# Shaping a nanobody against a Panacea domain

How can a binder cover a greasy patch on a helical surface without stranding the charged side chains beside it? That is the problem posed by this site on the antitoxin SocA-like Panacea domain-containing protein from Campylobacterales. All structures here are predictions, and every binding verdict is computed from them rather than measured.

Target sequence: MEAMEIAKYFLFLARNREAGNTISNLKIQKMLYYAQGYSLCLFEKPLFSDRIEAWKHGPVVKTIYKQFKKYGLDSISFDELSNFNTDSIANNKEIQELLVFIFNKYGSMSA

Starting nanobody: QVQLQESGGGLVQPGGSLRLSCAASGTTIRNDIMGWYRQAPGKERELVASIIDETFSLYAESVEGRFTISRDNVKNTLYLQMNSLKPEDTAMYYCRDFDLGSWGQGTQVTVSS

Backbone model:
């Protein structure tokens, strides 16, 4: 799986929540880090093939940073979902449930 | 030293039920991420169920609705309730504590008519 697909799924979950559920580039990177960690622990394989790099302010997936850096510290626009298809994740119940859990646990945390 | 001891396996007919136990000693498993894995002959080990926290458990699609993972913090024991057993559930079942990186020795479950 690709990290961008998972990142957009988290953005999709944020869109489907009540007002006050915002998601930034920083929050997406944090949730990607946890998603990869849980997959390596539970399934003994990576969830996505993209490399997580150690930057001074935390773990970063470079392709995700490049895509969303235009928002700075602000919430990512839901327009990023205009061509997004959820089927690959929705068809894998284990992965889908894990991502929902991560989003609920870490996506609502204030910085 | 930390030890995980599985029990409760055995021979059962299709449609039957078993409850596996994983008793922990040398540490408390309270709040640990725990799981059950299984390995059938000639197959890779696979996750069956995991308790991630007190509100979230994850199940393999093949066992969802039939198996239930639970933990008794007083008895320091992890459980797997297996209902509506099928021949394809035949495997060696292992308990794992993810926080400690520990595995049990396994208990055999055989589902055969």
């Amino acid at each position: 799986m690709e990290a961008m697909e998972i990142a957009k799924y988290f953005l999709f979950l944020a869109r489907n929540r009540e007002a006050g559920n915002t998601i930034s580039n920083l929050k997406i990177q944090k949730m990607l880090y946890y998603a990869q960690g849980y997959s390596l622990c539970l399934f003994e394989k990576p969830l996505f093939s993209d490399r997580i790099e150690a930057w001074k302010h935390g773990p970063v997936v470079k392709t995700i940073y490049k895509q969303f850096k235009k928002y700075g510290l602000d919430s990512i626009s839901f327009d990023e979902l205009s061509n997004f298809n959820t089927d690959s994740i929705a068809n894998n119940k284990e992965i889908q449930e894990l991502l929902v859990f991560i989003f609920n646990k870490y996506g609502s945390m204030s910085a | 030293q930390v030890q995980l001891q599985e029990s409760g396996g055995g021979l059962v007919q299709p449609g039957g039920s078993l409850r596996l136990s994983c008793a922990a000693s040398g540490t408390t498993i309270r709040n640990d991420i725990m799981g059950w894995y299984r390995q059938a002959p000639g197959k890779e080990r696979e996750l069956v169920a995991s308790i991630i926290d007190e509100t979230f458990s994850l199940y393999a699609e093949s066992v969802e609705g039939r198996f239930t993972i639970s933990r008794d913090n007083v008895k320091n024991t992890l459980y797997l309730q297996m209902n509506s057993l099928k021949p394809e559930d035949t495997a060696m079942y292992y308990c794992r504590d993810f926080d400690l990186g520990s595995w049990g020795q396994g208990t055999q479950v055989t589902v055969s008519s």

Numbering is sequential along each chain, not by an antibody scheme. Target residues are labelled as such, and all others belong to the nanobody. Each mutant is made from and compared with the baseline, the best design so far.

## Phe98 to Leu

Q: What does leucine do at this CDR3 position?

A: It is predicted to improve binding and enters the baseline. Both side chains pack against target Cys41 and Leu42, so the smaller, branched one may simply fit this nonpolar spot better.

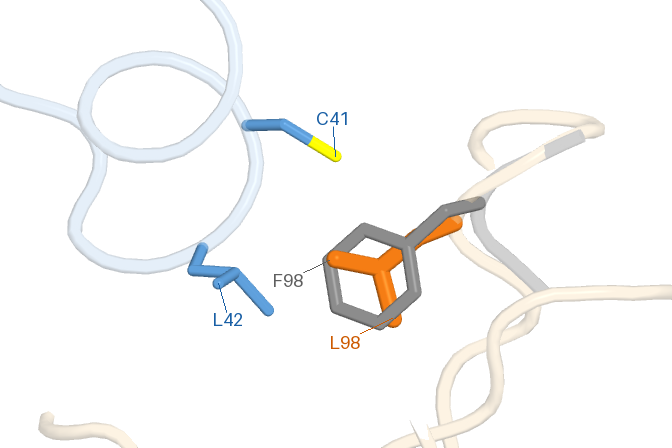
Phe98 to Leu beside target Cys41 and Leu42, with the old side chain gray, the new orange and target residues blue. Here and below, any dashes link polar atoms that lie close in one sampled model; some don't hold up in repeat predictions, and the text doesn't count them.

## Phe56 to Tyr

Q: How does an added hydroxyl fare in CDR2?

A: The mutant ranks far worse. Phe56 lies against target Glu97 and Phe101, but tyrosine yields no reliable pose. The site may demand phenylalanine's particular shape and nonpolar character.

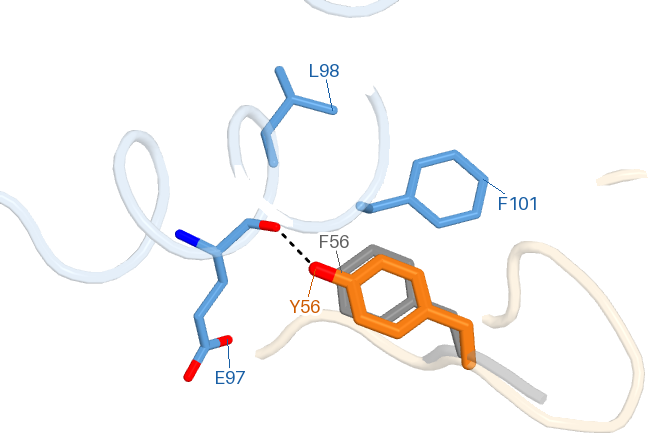
Phe56 to Tyr, with target Glu97, Leu98 and Phe101.

## Leu98 to Tyr

Q: What happens with a polar aromatic here?

A: Tyrosine is predicted to impair binding. It still meets target Cys41 and Leu42, so the contacts offer no explanation, though a ring may again be too bulky.

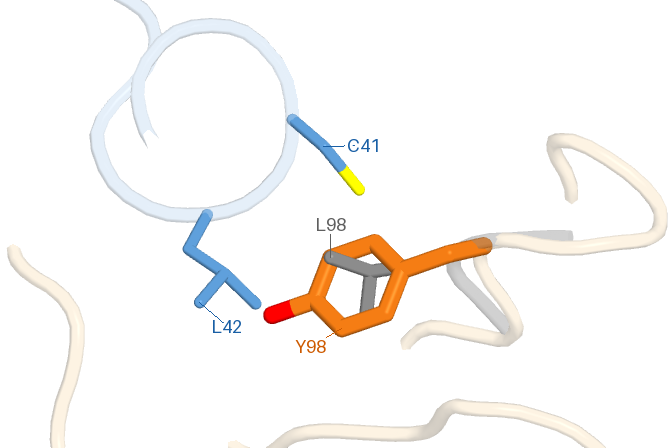
Leu98 to Tyr, with target Cys41 and Leu42.

## Ile33 to Leu

Q: Does moving a branch in CDR1 matter?

A: The ranking holds about level, and Ile33 stays. Isoleucine grazes target Tyr38 and Leu42, while leucine packs against Leu42 alone, apparently an even trade.

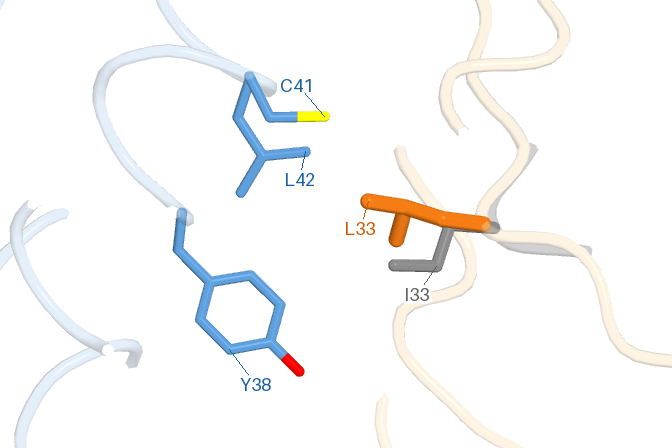
Ile33 to Leu, with target Tyr38, Cys41 and Leu42.

## Asp32 to Asn

Q: What follows from neutralizing this CDR1 charge?

A: Predicted binding is essentially unchanged, so Asp32 remains. Neither residue steadily contacts the target. Elsewhere, Glu61 gains a backbone hydrogen bond to target Glu94, while Ile52 leaves target Tyr38.

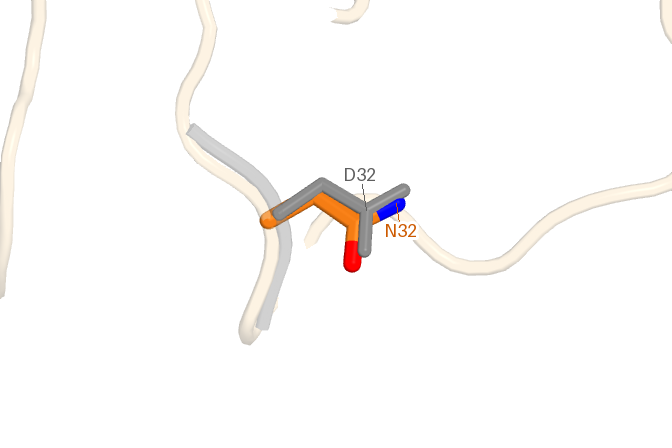
Asp32 to Asn, with no target residue near enough to draw.

## Leu58 to Ile, Arg96 to Ser

Q: How do these CDR2 and CDR3 substitutions fare together?

A: They rank worse. Position 58 trades target Phe43 and Glu94 for target Leu98, and serine loses arginine's hydrogen bond to the backbone of target Cys41. The nanobody's Leu98 also leaves target Leu42. Glu61 gains a backbone hydrogen bond to target Glu94, evidently too little compensation. Either substitution could be responsible.

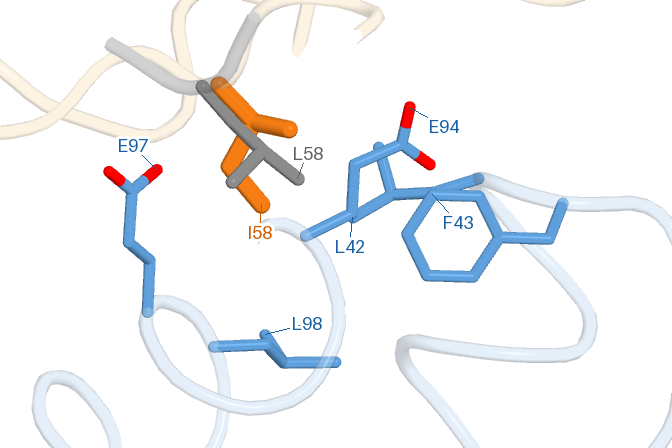
Leu58 to Ile, with target Leu42, Phe43, Glu94, Glu97 and Leu98.

## Tyr59 to Phe

Q: What does removing this CDR2 hydroxyl do?

A: The mutant ranks about the same and is not kept. Either ring only brushes target Glu94, suggesting that the hydroxyl contributes little.

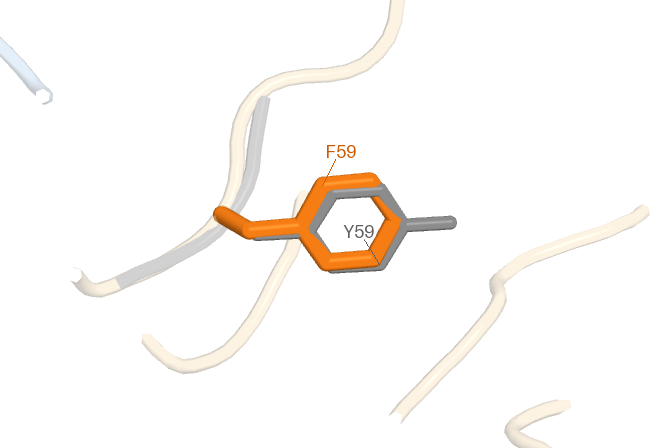
Tyr59 to Phe, with no target residue near enough to draw.

## Ser50 to Ala, Leu58 to Met

Q: What comes of this CDR2 pair?

A: It is predicted to impair binding. Alanine, like serine, only skims target Leu42. Methionine keeps target Phe43 but exchanges target Glu94 for target Leu98, and Asp53 loses its packing against target Phe101. Leucine's shape may matter, but its effect is not isolated.

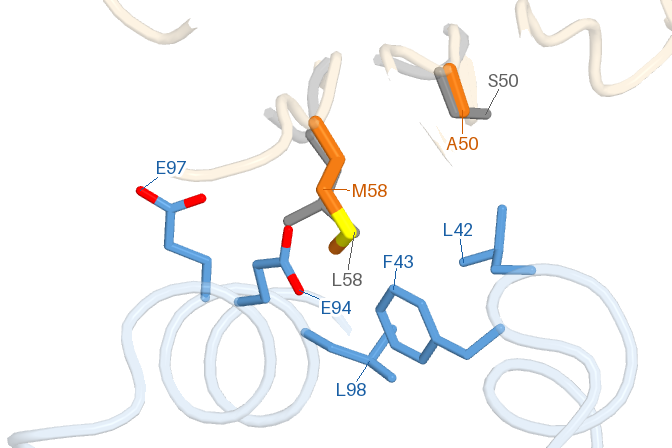
Ser50 to Ala and Leu58 to Met, with target Leu42, Phe43, Glu94, Glu97 and Leu98.

## Asp53 to Glu, Phe56 to Ile

Q: How does CDR2 respond to a longer acid and an aliphatic side chain?

A: The ranking is far worse, with no dependable pose. In the baseline, both positions pack against target Phe101, and Asp53 forms a salt bridge with target Lys105. Either substitution might disturb that arrangement.

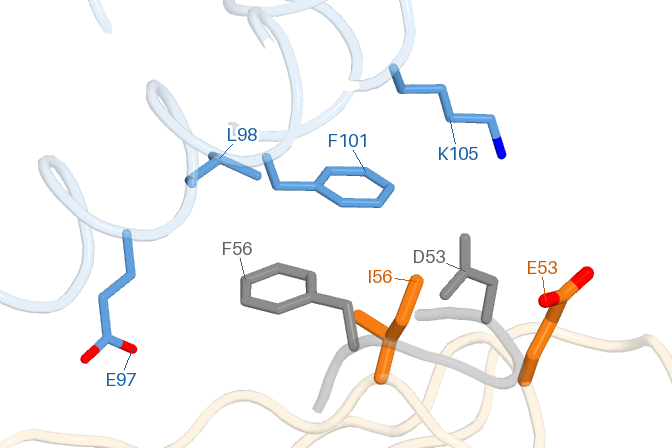
Asp53 to Glu and Phe56 to Ile, overlaid on the earlier pose, with target Glu97, Leu98, Phe101 and Lys105.

## Leu98 to Glu

Q: What does a charge do here in CDR3?

A: Glutamate is predicted to impair binding severely, and no convincing pose emerges. Replacing leucine against target Cys41 and Leu42 would probably bury a carboxylate without a partner.

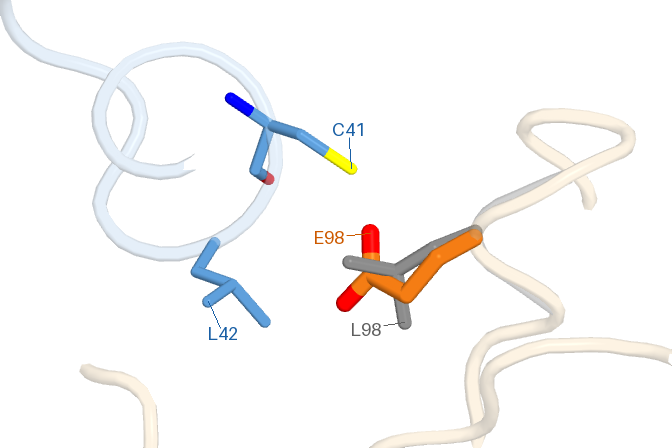
Leu98 to Glu, overlaid on the earlier pose, with target Cys41 and Leu42.

## Asp53 to Tyr

Q: How does a ring fare in place of this acid?

A: It ranks far worse and cannot be placed with confidence. Tyrosine cannot form the salt bridge to target Lys105, and may be too large for the space beside target Phe101.

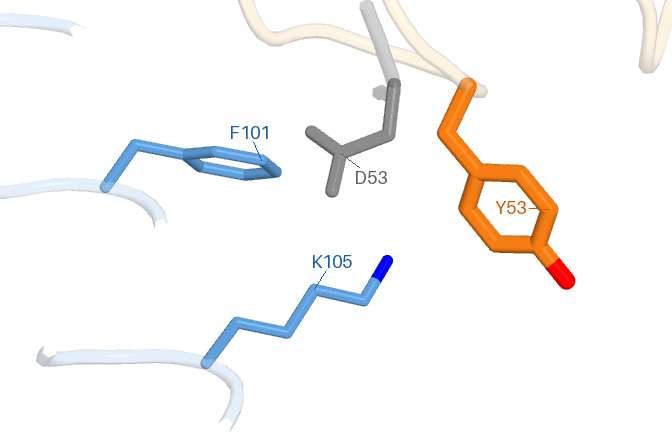
Asp53 to Tyr, overlaid on the earlier pose, with target Phe101 and Lys105.

## Phe56 to Met, Tyr59 to His

Q: What is the effect of changing both CDR2 aromatics?

A: Together they are predicted to impair binding greatly, leaving the pose uncertain. Losing the ring against target Glu97 and Phe101 is the likelier cause, since Tyr59 hardly reaches the target, but histidine is not tested alone.

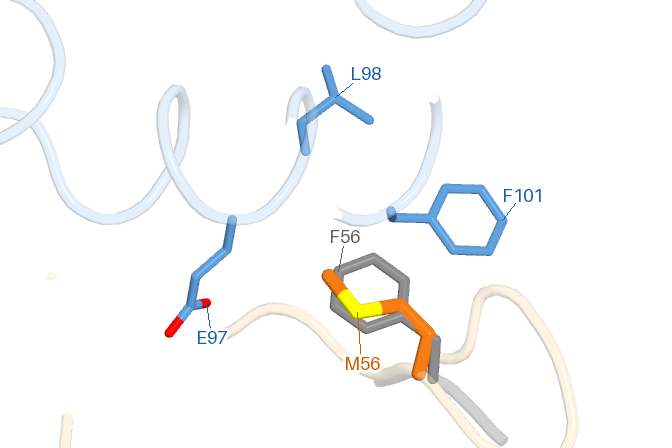
Phe56 to Met, with target Glu97, Leu98 and Phe101.

## Phe56 to Ile

Q: What does isoleucine do on its own?

A: This mutant ranks far worse, without a reliable pose, so isoleucine alone suffices to explain its earlier result with Glu53. Being hydrophobic seems insufficient beside target Glu97 and Phe101. Every replacement tried points to a flat, unsubstituted ring.

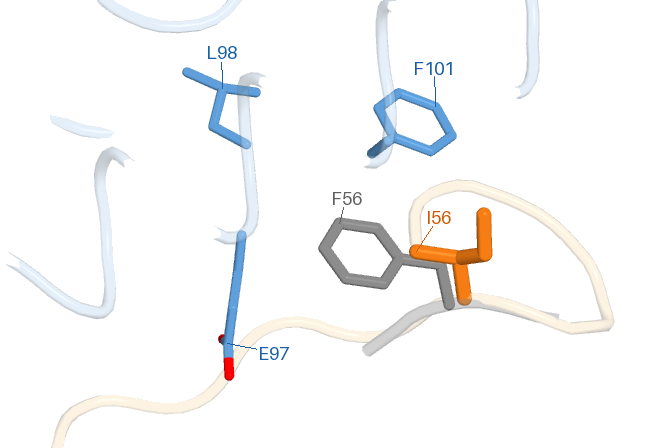
Phe56 to Ile, with target Glu97, Leu98 and Phe101.

## Ser50 to Tyr, Arg96 to Val

Q: How does enlarging a CDR2 residue while shrinking one in CDR3 play out?

A: The pair ranks far worse and gives no trustworthy pose. Tyrosine may crowd target Leu42, which serine just reaches, and valine's side chain cannot hydrogen-bond to the backbone of target Cys41. The two effects cannot be separated.

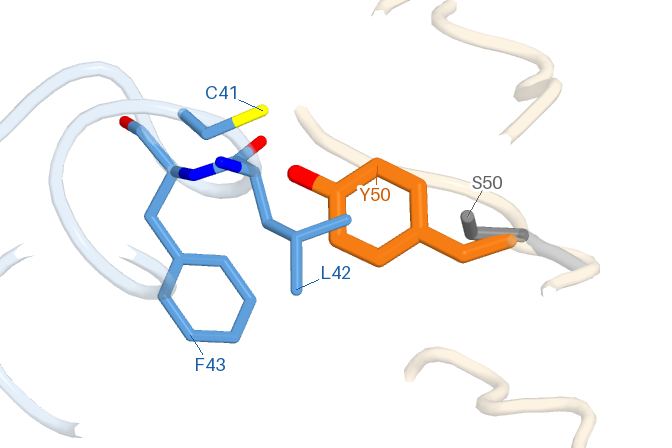
Ser50 to Tyr, overlaid on the earlier pose, with target Cys41, Leu42 and Phe43.

## Ser50 to Gln, Tyr59 to Asn

Q: What do two amides do in CDR2?

A: They are predicted to impair binding sharply, and the pose is unresolved. The original residues only graze target Leu42 and Glu94, respectively, so lost contacts explain little. Glutamine may be too long, or the loop may need a ring at 59.

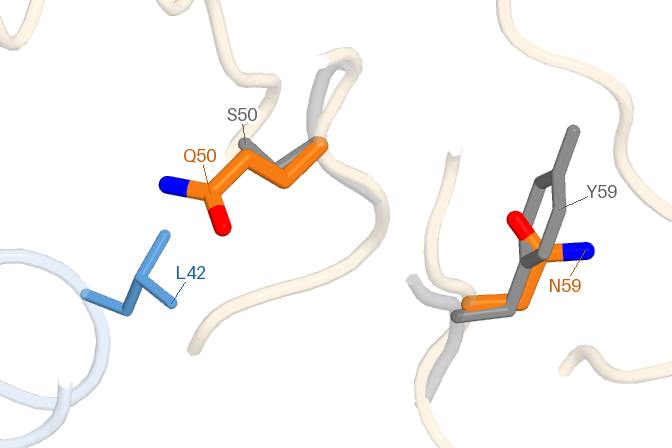
Ser50 to Gln and Tyr59 to Asn, overlaid on the earlier pose, with target Leu42.

## Leu58 to Tyr

Q: What happens with an aromatic at this CDR2 position?

A: Tyrosine ranks far worse, with no credible pose. Leucine nestles against target Phe43 and Glu94. Since the isoleucine and methionine mutants also rank worse, albeit with other substitutions, this spot probably selects for shape.

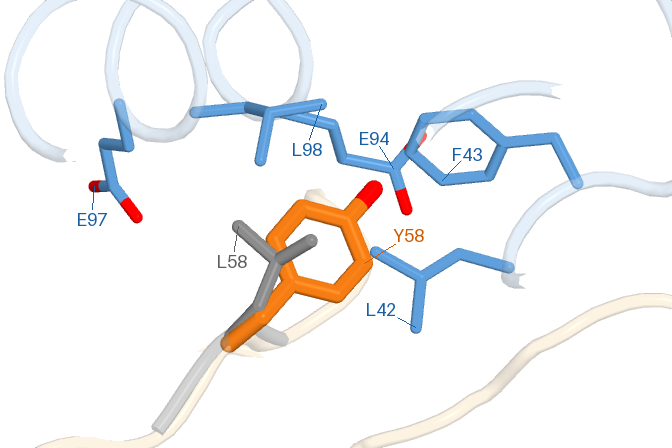
Leu58 to Tyr, overlaid on the earlier pose, with target Leu42, Phe43, Glu94, Glu97 and Leu98.

## Asp53 to Thr, Asp99 to Ser

Q: What results from swapping acids for hydroxyls in CDR2 and CDR3?

A: The mutant is predicted to improve binding and becomes the baseline. Thr53 keeps the packing against target Phe101 and hydrogen-bonds to target Glu97, which aspartate would tend to repel. Ser99 hydrogen-bonds to target Tyr38, whereas Asp99 has no steady partner.

The pose shifts too. Asp32 takes over the salt bridge to target Lys105, Asn31 adds a backbone hydrogen bond to that lysine, and Ile33 replaces Ile52 against target Tyr38. Tyr37 loses its hydrogen bond to the backbone of target Leu42, and Leu47 leaves target Phe43. Neither substitution can be credited alone.

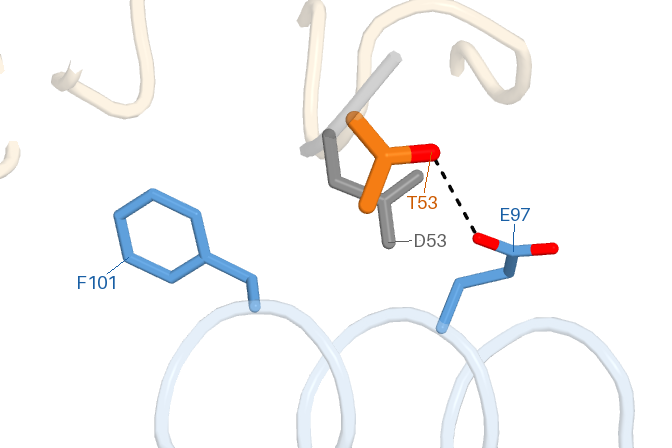
Asp53 to Thr, with the old binder overlaid on the new pose, beside target Glu97 and Phe101.

## What this target wants

The best design carries Thr53, Leu98 and Ser99. It ranks far better than the start, with a moderately confident predicted interface.

Final nanobody: QVQLQESGGGLVQPGGSLRLSCAASGTTIRNDIMGWYRQAPGKERELVASIITETFSLYAESVEGRFTISRDNVKNTLYLQMNSLKPEDTAMYYCRDLSLGSWGQGTQVTVSS

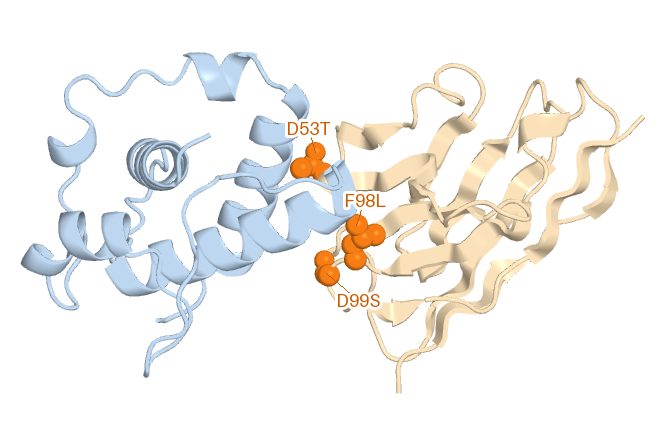
The whole final complex, target pale blue and binder pale orange, with side chains that differ from the start as orange spheres.

The predictions favor aliphatic cover for target Leu42, supplied by Ile33, Leu47, Ile52, Leu58 and Leu98, with leucine the best residue tried at 58 and 98. They also favor phenylalanine at 56, which ends up against target Lys93, Glu94 and Glu97.

Around this core, they favor small hydroxyl side chains at 53 and 99, tested only together, to meet target Glu97 and Tyr38. Asp32 supplies the countercharge for target Lys105 in the final pose, and framework Tyr37 hydrogen-bonds to the backbone of target Cys41.

The predictions argue against tyrosine at 53, 56, 58 or 98, isoleucine at 56, an acid at 98 and, less certainly, larger side chains at 50.